The target is a bacterial polymerase beta nucleotidyltransferase domain-containing protein: MLQLREQDRHTLQATLARFPEVRRAWVFGSRAAGRARRASDIDLAIEAPALAPARWHDLIEALEQAPVIYRLDVIHLDTLDDPVLKQAILHNRTPL

The starting binder is a nanobody: QVQLVESGGGLVRPGGSLRLSCAASGSTFIFFPMGWYRQAPGKQRELVARINTEGRTVYADSVKGRFTISRDNAKNAVYLQMNSLKPEDTAVYYCNADEGPFSEVDYWGQGTQVTVSS

Structure prediction before any mutation:
Amino acid sequence: MLQLREQDRHTLQATLARFPEVRRAWVFGSRAAGRARRASDIDLAIEAPALAPARWHDLIEALEQAPVIYRLDVIHLDTLDDPVLKQAILHNRTPL
Amino acid sequence: QVQLVESGGGLVRPGGSLRLSCAASGSTFIFFPMGWYRQAPGKQRELVARINTEGRTVYADSVKGRFTISRDNAKNAVYLQMNSLKPEDTAVYYCNADEGPFSEVDYWGQGTQVTVSS
Repeated sequence: MLQLREQDRHTLQATLARFPEVRRAWVFGSRAAGRARRASDIDLAIEAPALAPARWHDLIEALEQAPVIYRLDVIHLDTLDDPVLKQAILHNRTPL
Repeated sequence: QVQLVESGGGLVRPGGSLRLSCAASGSTFIFFPMGWYRQAPGKQRELVARINTEGRTVYADSVKGRFTISRDNAKNAVYLQMNSLKPEDTAVYYCNADEGPFSEVDYWGQGTQVTVSS
């Protein structure tokens, strides 16, 4: 189901492990659904209910600097105010 | 497999204190982050406090400075000391253990009722 290179998965995991506020990290979208194309973005949903806005910026910067060649679309699941997108993520996601 | 049993809930007046306990049994407790969540009637379950295996803690803004989470690995227990209780803290409190951020496995207790009566 998860269509992600093992190297990229480990790199993202190591980056996120630096942030104890992160309770769960999910992959969603085409890579979670098995429909990923070669150049598809990596869609991440981060569950971190007590993460301060300044720490969110730190987390995003750390992910942007990670040595992964694909674009990352990163969503803070706890503060997402798009109920259609939130339901889509909950329906079709897999752990990073 | 982990089993979690909460205790220590009850009725308390505003400004009072309670100490919740969560006893863990089964698999090895010391390898799991632990947490307390609460759910008031008609509301979604929300994080109260979380403590990782290294003892680092995270708190919801609404409880910072009033609640303290701690763990005792020798007793396989996690605690929530709740001070300066407010009516808004009224909820069922649930103990949680999870396998970390890269797993979907969670364990939950049955819950213990906390009622803060104005």

The site spans target helix residues Q13, L16 and A17, the strand from R23 to W26, and nearby P20 to V22, P49, A50, P95 and L96. The nanobody's CDR3 loop lies along that strand, while its CDR2 and framework meet R23 and the adjoining loops. Numbering is sequential along each chain, with no antibody scheme.

All structures and binding outcomes here are computed rather than measured. Each mutant is built on, and compared with, the best design so far, called the template.

## Mutant 1: G100Y and D106E

For G100Y with D106E, the predicted result is a large loss of binding relative to the template. Originally, the backbone of binder G100 hydrogen-bonds to target R24, and D106 forms salt bridges with target R23 and R24. The mutant has no reliable pose, and neither mutation can be blamed alone.

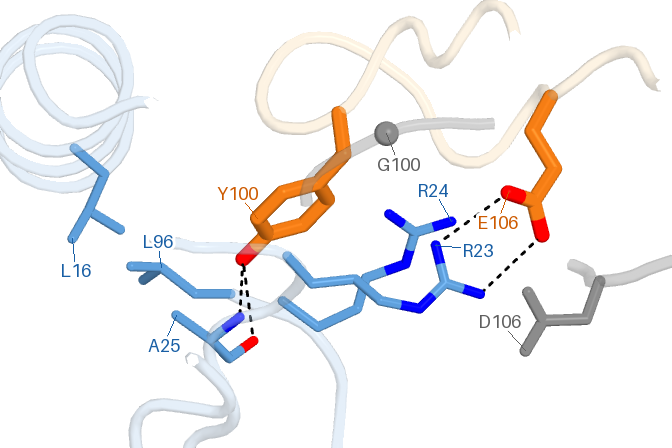
G100Y and D106E near target R23, R24 and A25, with old side chains gray, new ones orange and target residues blue. The close-ups each come from a single predicted structure, whose polar contacts are dashed; the text goes by what most predictions agree on, which may be fewer bonds.

## Mutant 2: G100E and E104I

With G100E and E104I, the binder is expected to bind far less avidly. In the template, G100 lies against target R24, and E104 rests on target W26 and P95. No convincing complex emerges to show which change matters.

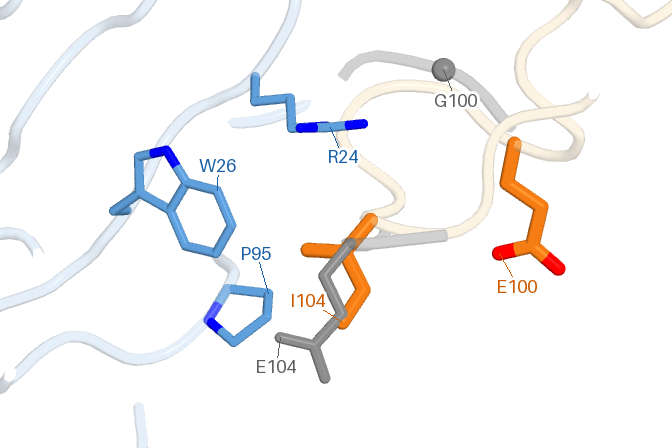
E104I and G100E beside target R24, W26 and P95.

## Mutant 3: F102Y and D106P

Here's the takeaway for F102Y with D106P: predicted binding deteriorates sharply. Binder F102 normally nestles among target Q13, L16, A25 and L96. Tyrosine brings a hydroxyl to this mostly nonpolar patch, while proline removes D106's charge. Either could explain why the pose becomes uncertain.

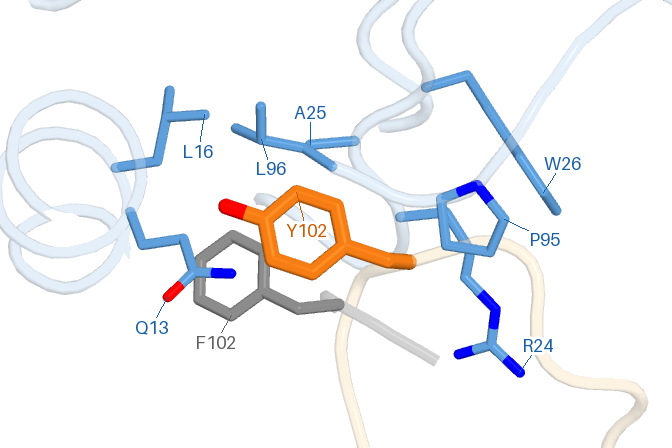
F102Y laid onto the template's pose, among target Q13, L16, A25 and L96.

## Mutant 4: E104D

Against the target, E104D is predicted to perform better than the template. The shorter acid still touches target W26 and P95, and binder D98 gains a salt bridge to target R23. Trimming the side chain may let the loop settle more comfortably. E104D is carried forward.

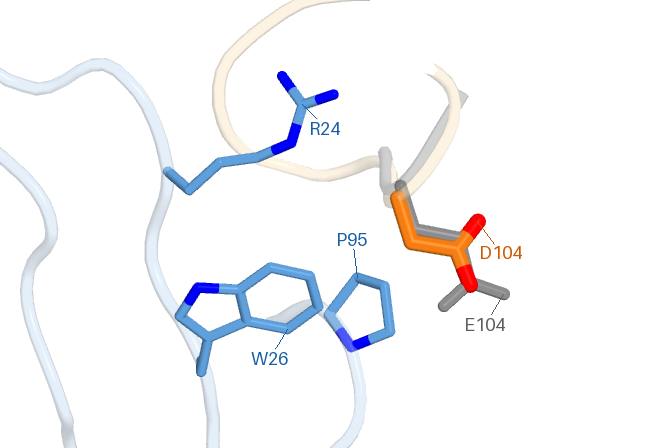
E104D beside target R24, W26 and P95.

## Mutant 5: N96G and F102L

Owing to N96G and F102L, the modelled complex weakens greatly. Binder N96 only grazes target R23, but glycine could loosen the loop, and leucine lacks F102's broad ring. With no dependable pose, both explanations remain guesses.

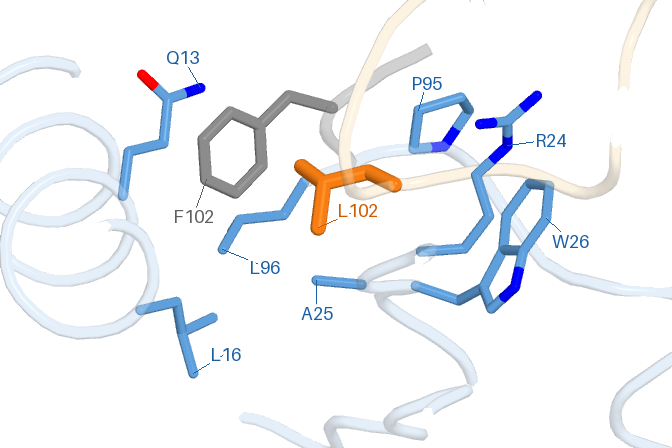
F102L overlaid on the template's pose, near target Q13, L16, A25 and L96.

## Mutant 6: D106E

Examined alone, D106E gives a loss in predicted binding. The longer acid keeps the salt bridges to target R23 and R24, and binder Y37, L47 and D98 add packing, but G100's backbone hydrogen bond to target R24 disappears. The extra length may nudge the arginines, though that need not be the cause of the loss.

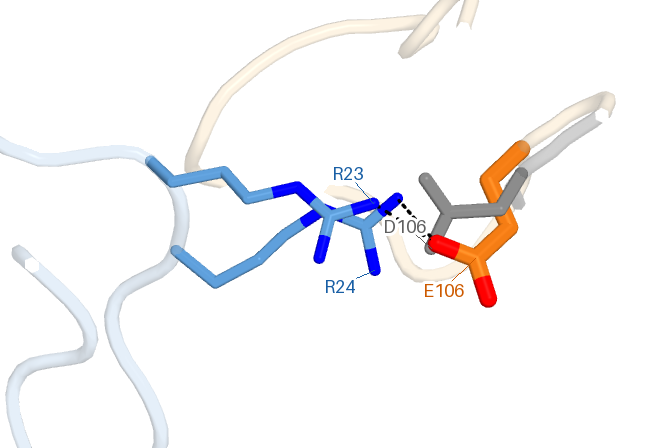
D106E facing target R23 and R24.

## Mutant 7: F102V

With F102V, the binder is predicted to hold the target far less avidly. It no longer settles into a clear pose. Valine is hydrophobic but probably too short to fill the space the ring occupies between target L16, A25 and L96.

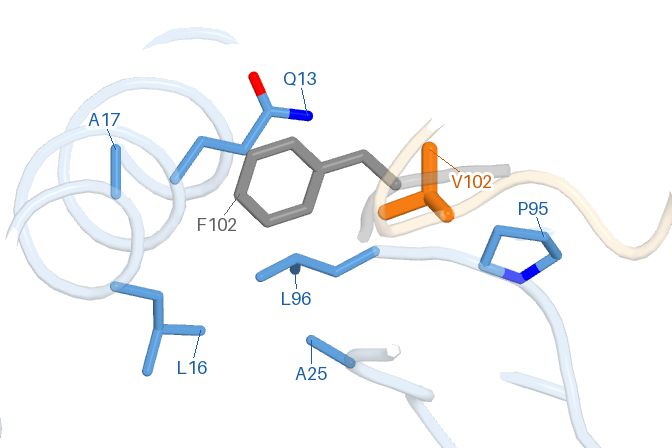
F102V placed on the template's pose, among target Q13, L16, A25 and L96.

## Mutant 8: F32Y

The takeaway for F32Y is that computed binding holds about steady. This CDR1 position makes no lasting target contact with either ring, so the added hydroxyl seems to have little to do. The template keeps F32.

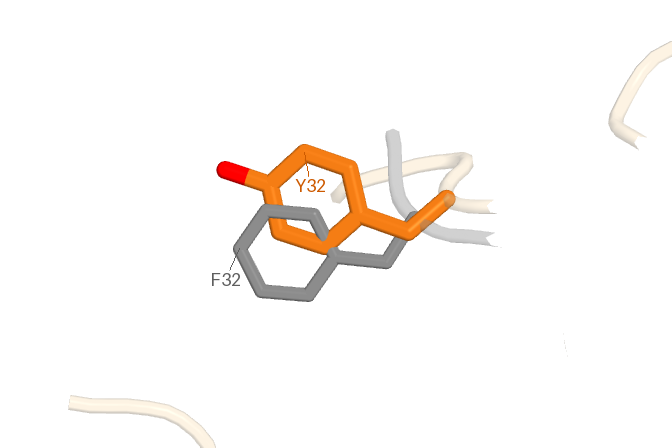
F32Y, with no target residue close enough to draw.

## Mutant 9: P33V and R56E

The mutant with P33V and R56E performs better than the template in the prediction. Binder R56, which touches target P20 in the starting design, has no steady contact in this template, whereas E56 packs against P20. Position 33 has no lasting contact before or after, and D98's salt bridge to target R23 is lost.

A more negative binder may suit this arginine-bearing site, or valine may alter the shape of CDR1. The effects cannot be separated, and both mutations join E104D in the template.

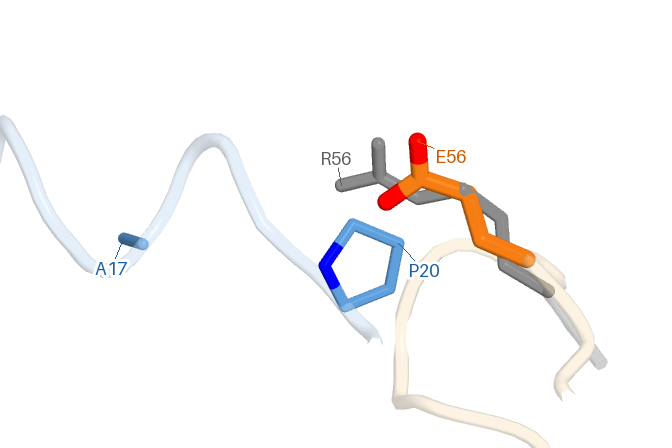
R56E near target A17 and P20.

## Mutant 10: P101R

P101R greatly weakens the predicted complex. Binder P101 leans on target R24 and forms a backbone-to-backbone hydrogen bond with A25. Arginine keeps these, adds packing with target A17 and V22, and hydrogen-bonds to the backbones of F19 and V22. The contacts don't explain the loss; perhaps proline's rigidity holds the loop in shape.

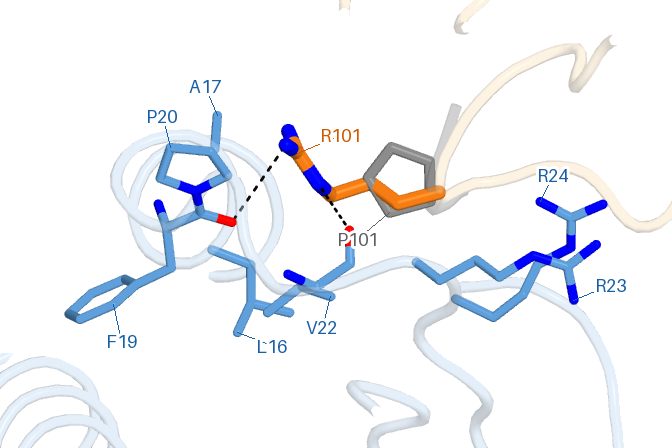
P101R among target A17, F19, V22 and R24.

## Mutant 11: D106E

On the updated template, D106E comes out near parity in predicted binding. The salt bridges to target R23 and R24 persist, and binder Y37 gains packing on R23, while G100 and V105 lose their backbone hydrogen bonds to R24. Losing the G100 bond is therefore not always costly, and the mutation's effect seems to depend on its background. The template keeps D106.

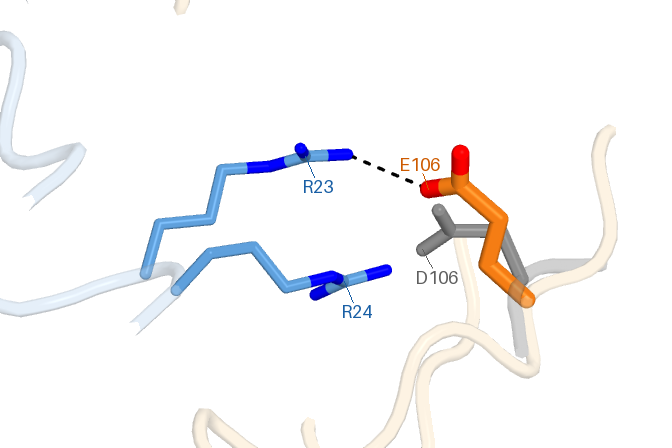
D106E beside target R23 and R24.

## Mutant 12: G100W

With G100W, the modelled binder binds far less avidly. Tryptophan contacts target L16, V22, R24 and A25, but the backbone hydrogen bond to R24 goes. Binder P101 also loses its packing on R24 and its backbone pairing with A25. Despite new contacts elsewhere, the bulk appears to pry CDR3 off the strand.

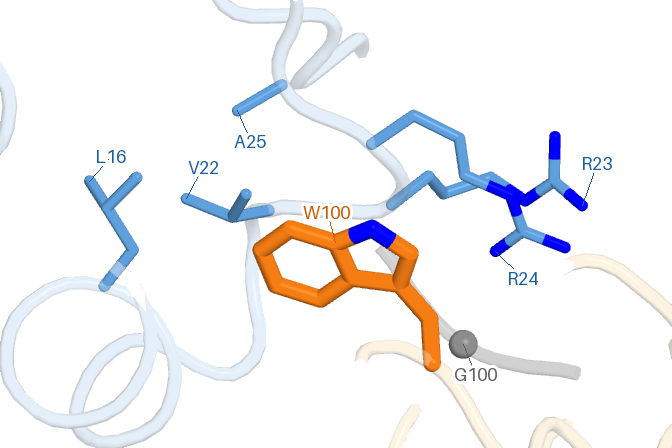
G100W against target L16, V22, R24 and A25.

## Mutant 13: D98W

Here's the takeaway for D98W: predicted binding deteriorates badly. Binder D98 sits against target R24 and forms a salt bridge with it. Tryptophan removes the charge and adds bulk, either of which could leave the mutant without a trustworthy pose.

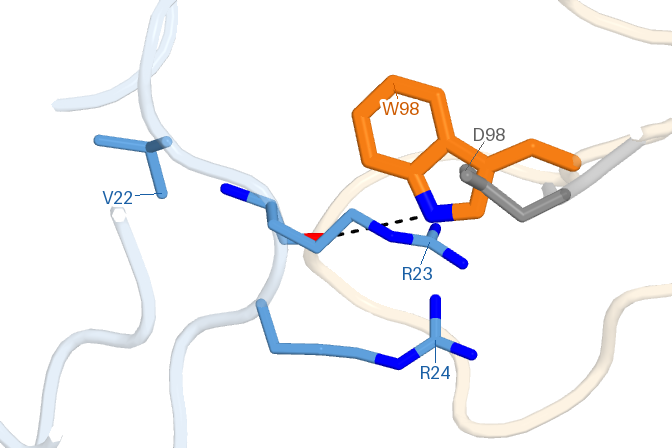
D98W near target V22, R23 and R24.

## Mutant 14: Y59E and D98R

Against the target, Y59E with D98R is computed to perform far worse than the template. Binder Y59 only brushes target A50, whereas D98R puts a positive charge where target R24 had an acidic partner. Repulsion is plausible, but the pose is unresolved and neither mutation is tested alone.

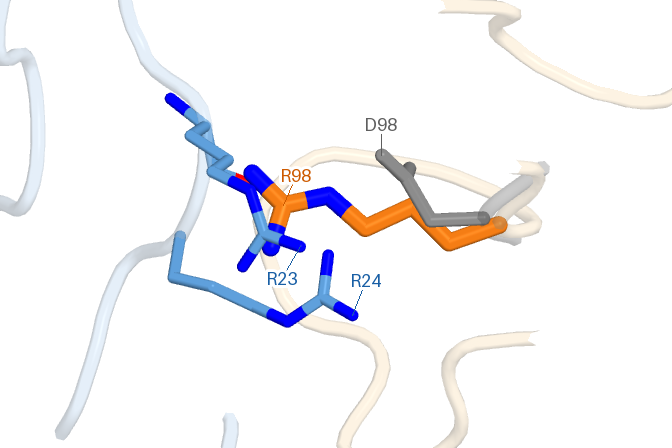
D98R laid onto the template's pose, beside target R23 and R24.

## Mutant 15: R50E and G100E

Owing to R50E and G100E, the predicted complex weakens severely. Binder R50 packs against target R23 despite their like charges, so an acid looks attractive there, yet no reliable pose results. Replacing G100 may disturb the loop at target R24, leaving R50E's own effect unknown.

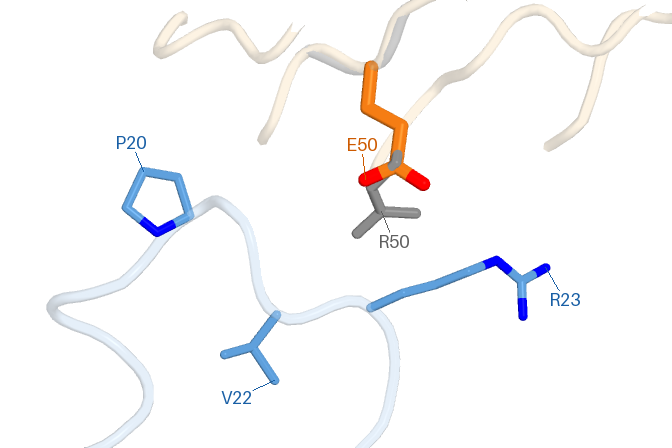
R50E overlaid on the template's pose, near target P20, V22 and R23.

## Mutant 16: N96L and V105A

For N96L with V105A, the result is a large loss in computed binding. Binder position 96 loses its light touch on target R23, and position 105 its backbone hydrogen bond to R24. The pose shifts, breaking binder Y37's hydrogen bond to R23 and E56's contact with target P20. Either original side chain may help support CDR3.

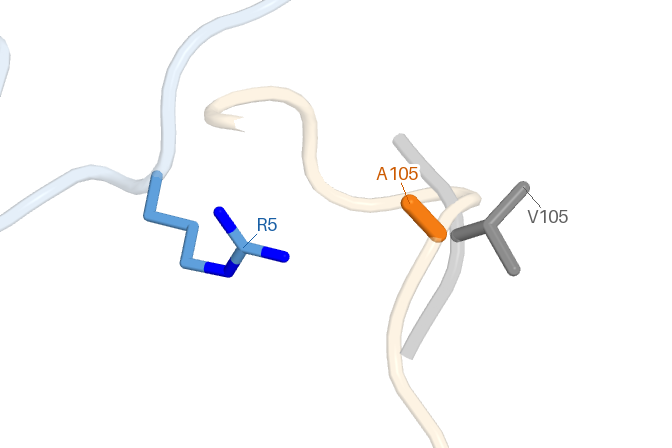
V105A near target R5, with the old binder laid onto the new pose.

## Mutant 17: V58P and G100S

With V58P and G100S, the binder is expected to bind less avidly. Binder V58 touches target P20 and E21, but proline keeps only E21. Serine preserves the backbone hydrogen bond to target R24, although neighbouring P101 stops packing there. These losses may outweigh new contacts from binder L47 and D98.

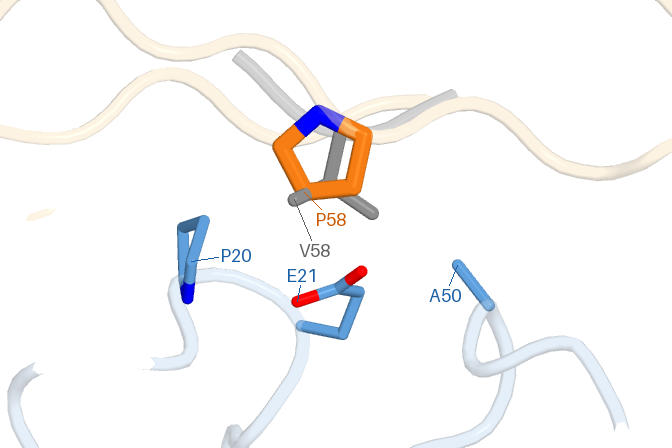
V58P beside target P20, E21 and A50.

## The final design

The best design carries P33V, R56E and E104D, and is predicted to bind far better than the start: QVQLVESGGGLVRPGGSLRLSCAASGSTFIFFVMGWYRQAPGKQRELVARINTEGETVYADSVKGRFTISRDNAKNAVYLQMNSLKPEDTAVYYCNADEGPFSDVDYWGQGTQVTVSS

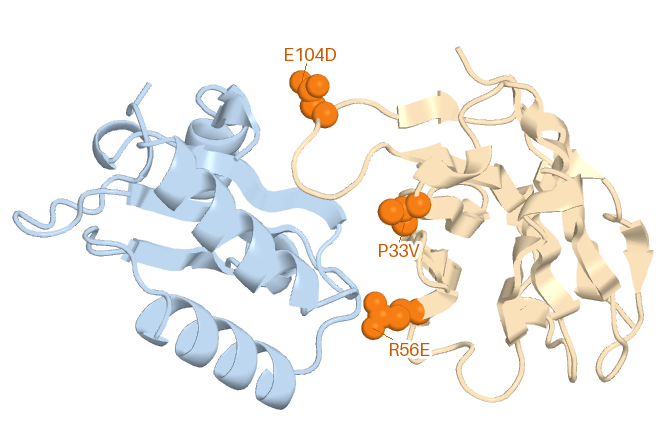
The final complex, with the target pale blue, the binder pale orange and the P33V, R56E and E104D side chains as orange spheres.

## What this target wants

The predictions favor a CDR3 that fits closely along the target's strand and meets its arginines with acids. Binder D98 pairs with target R24, and D106 with R23 and R24; glutamate at 106 is at best neutral. The backbones of binder G100, S103 and V105 also hold R24, while P101 pairs with target A25. Outside CDR3, binder Y37 and R50 meet R23, L47 touches target P49, and V58 covers P20 and E21.

The preferred side chains are glycine at 100, proline at 101, phenylalanine at 102 for the patch around target L16 and L96, and aspartate at 104 against target W26 and P95. Binder V33 and E56 are favored as a pair.

The changes to avoid are bulk at 100, arginine at 101, a small side chain at 102 and replacing the acid at 98 with something large. New contacts do not by themselves improve predicted binding, and preserving the loop's fit appears to matter more.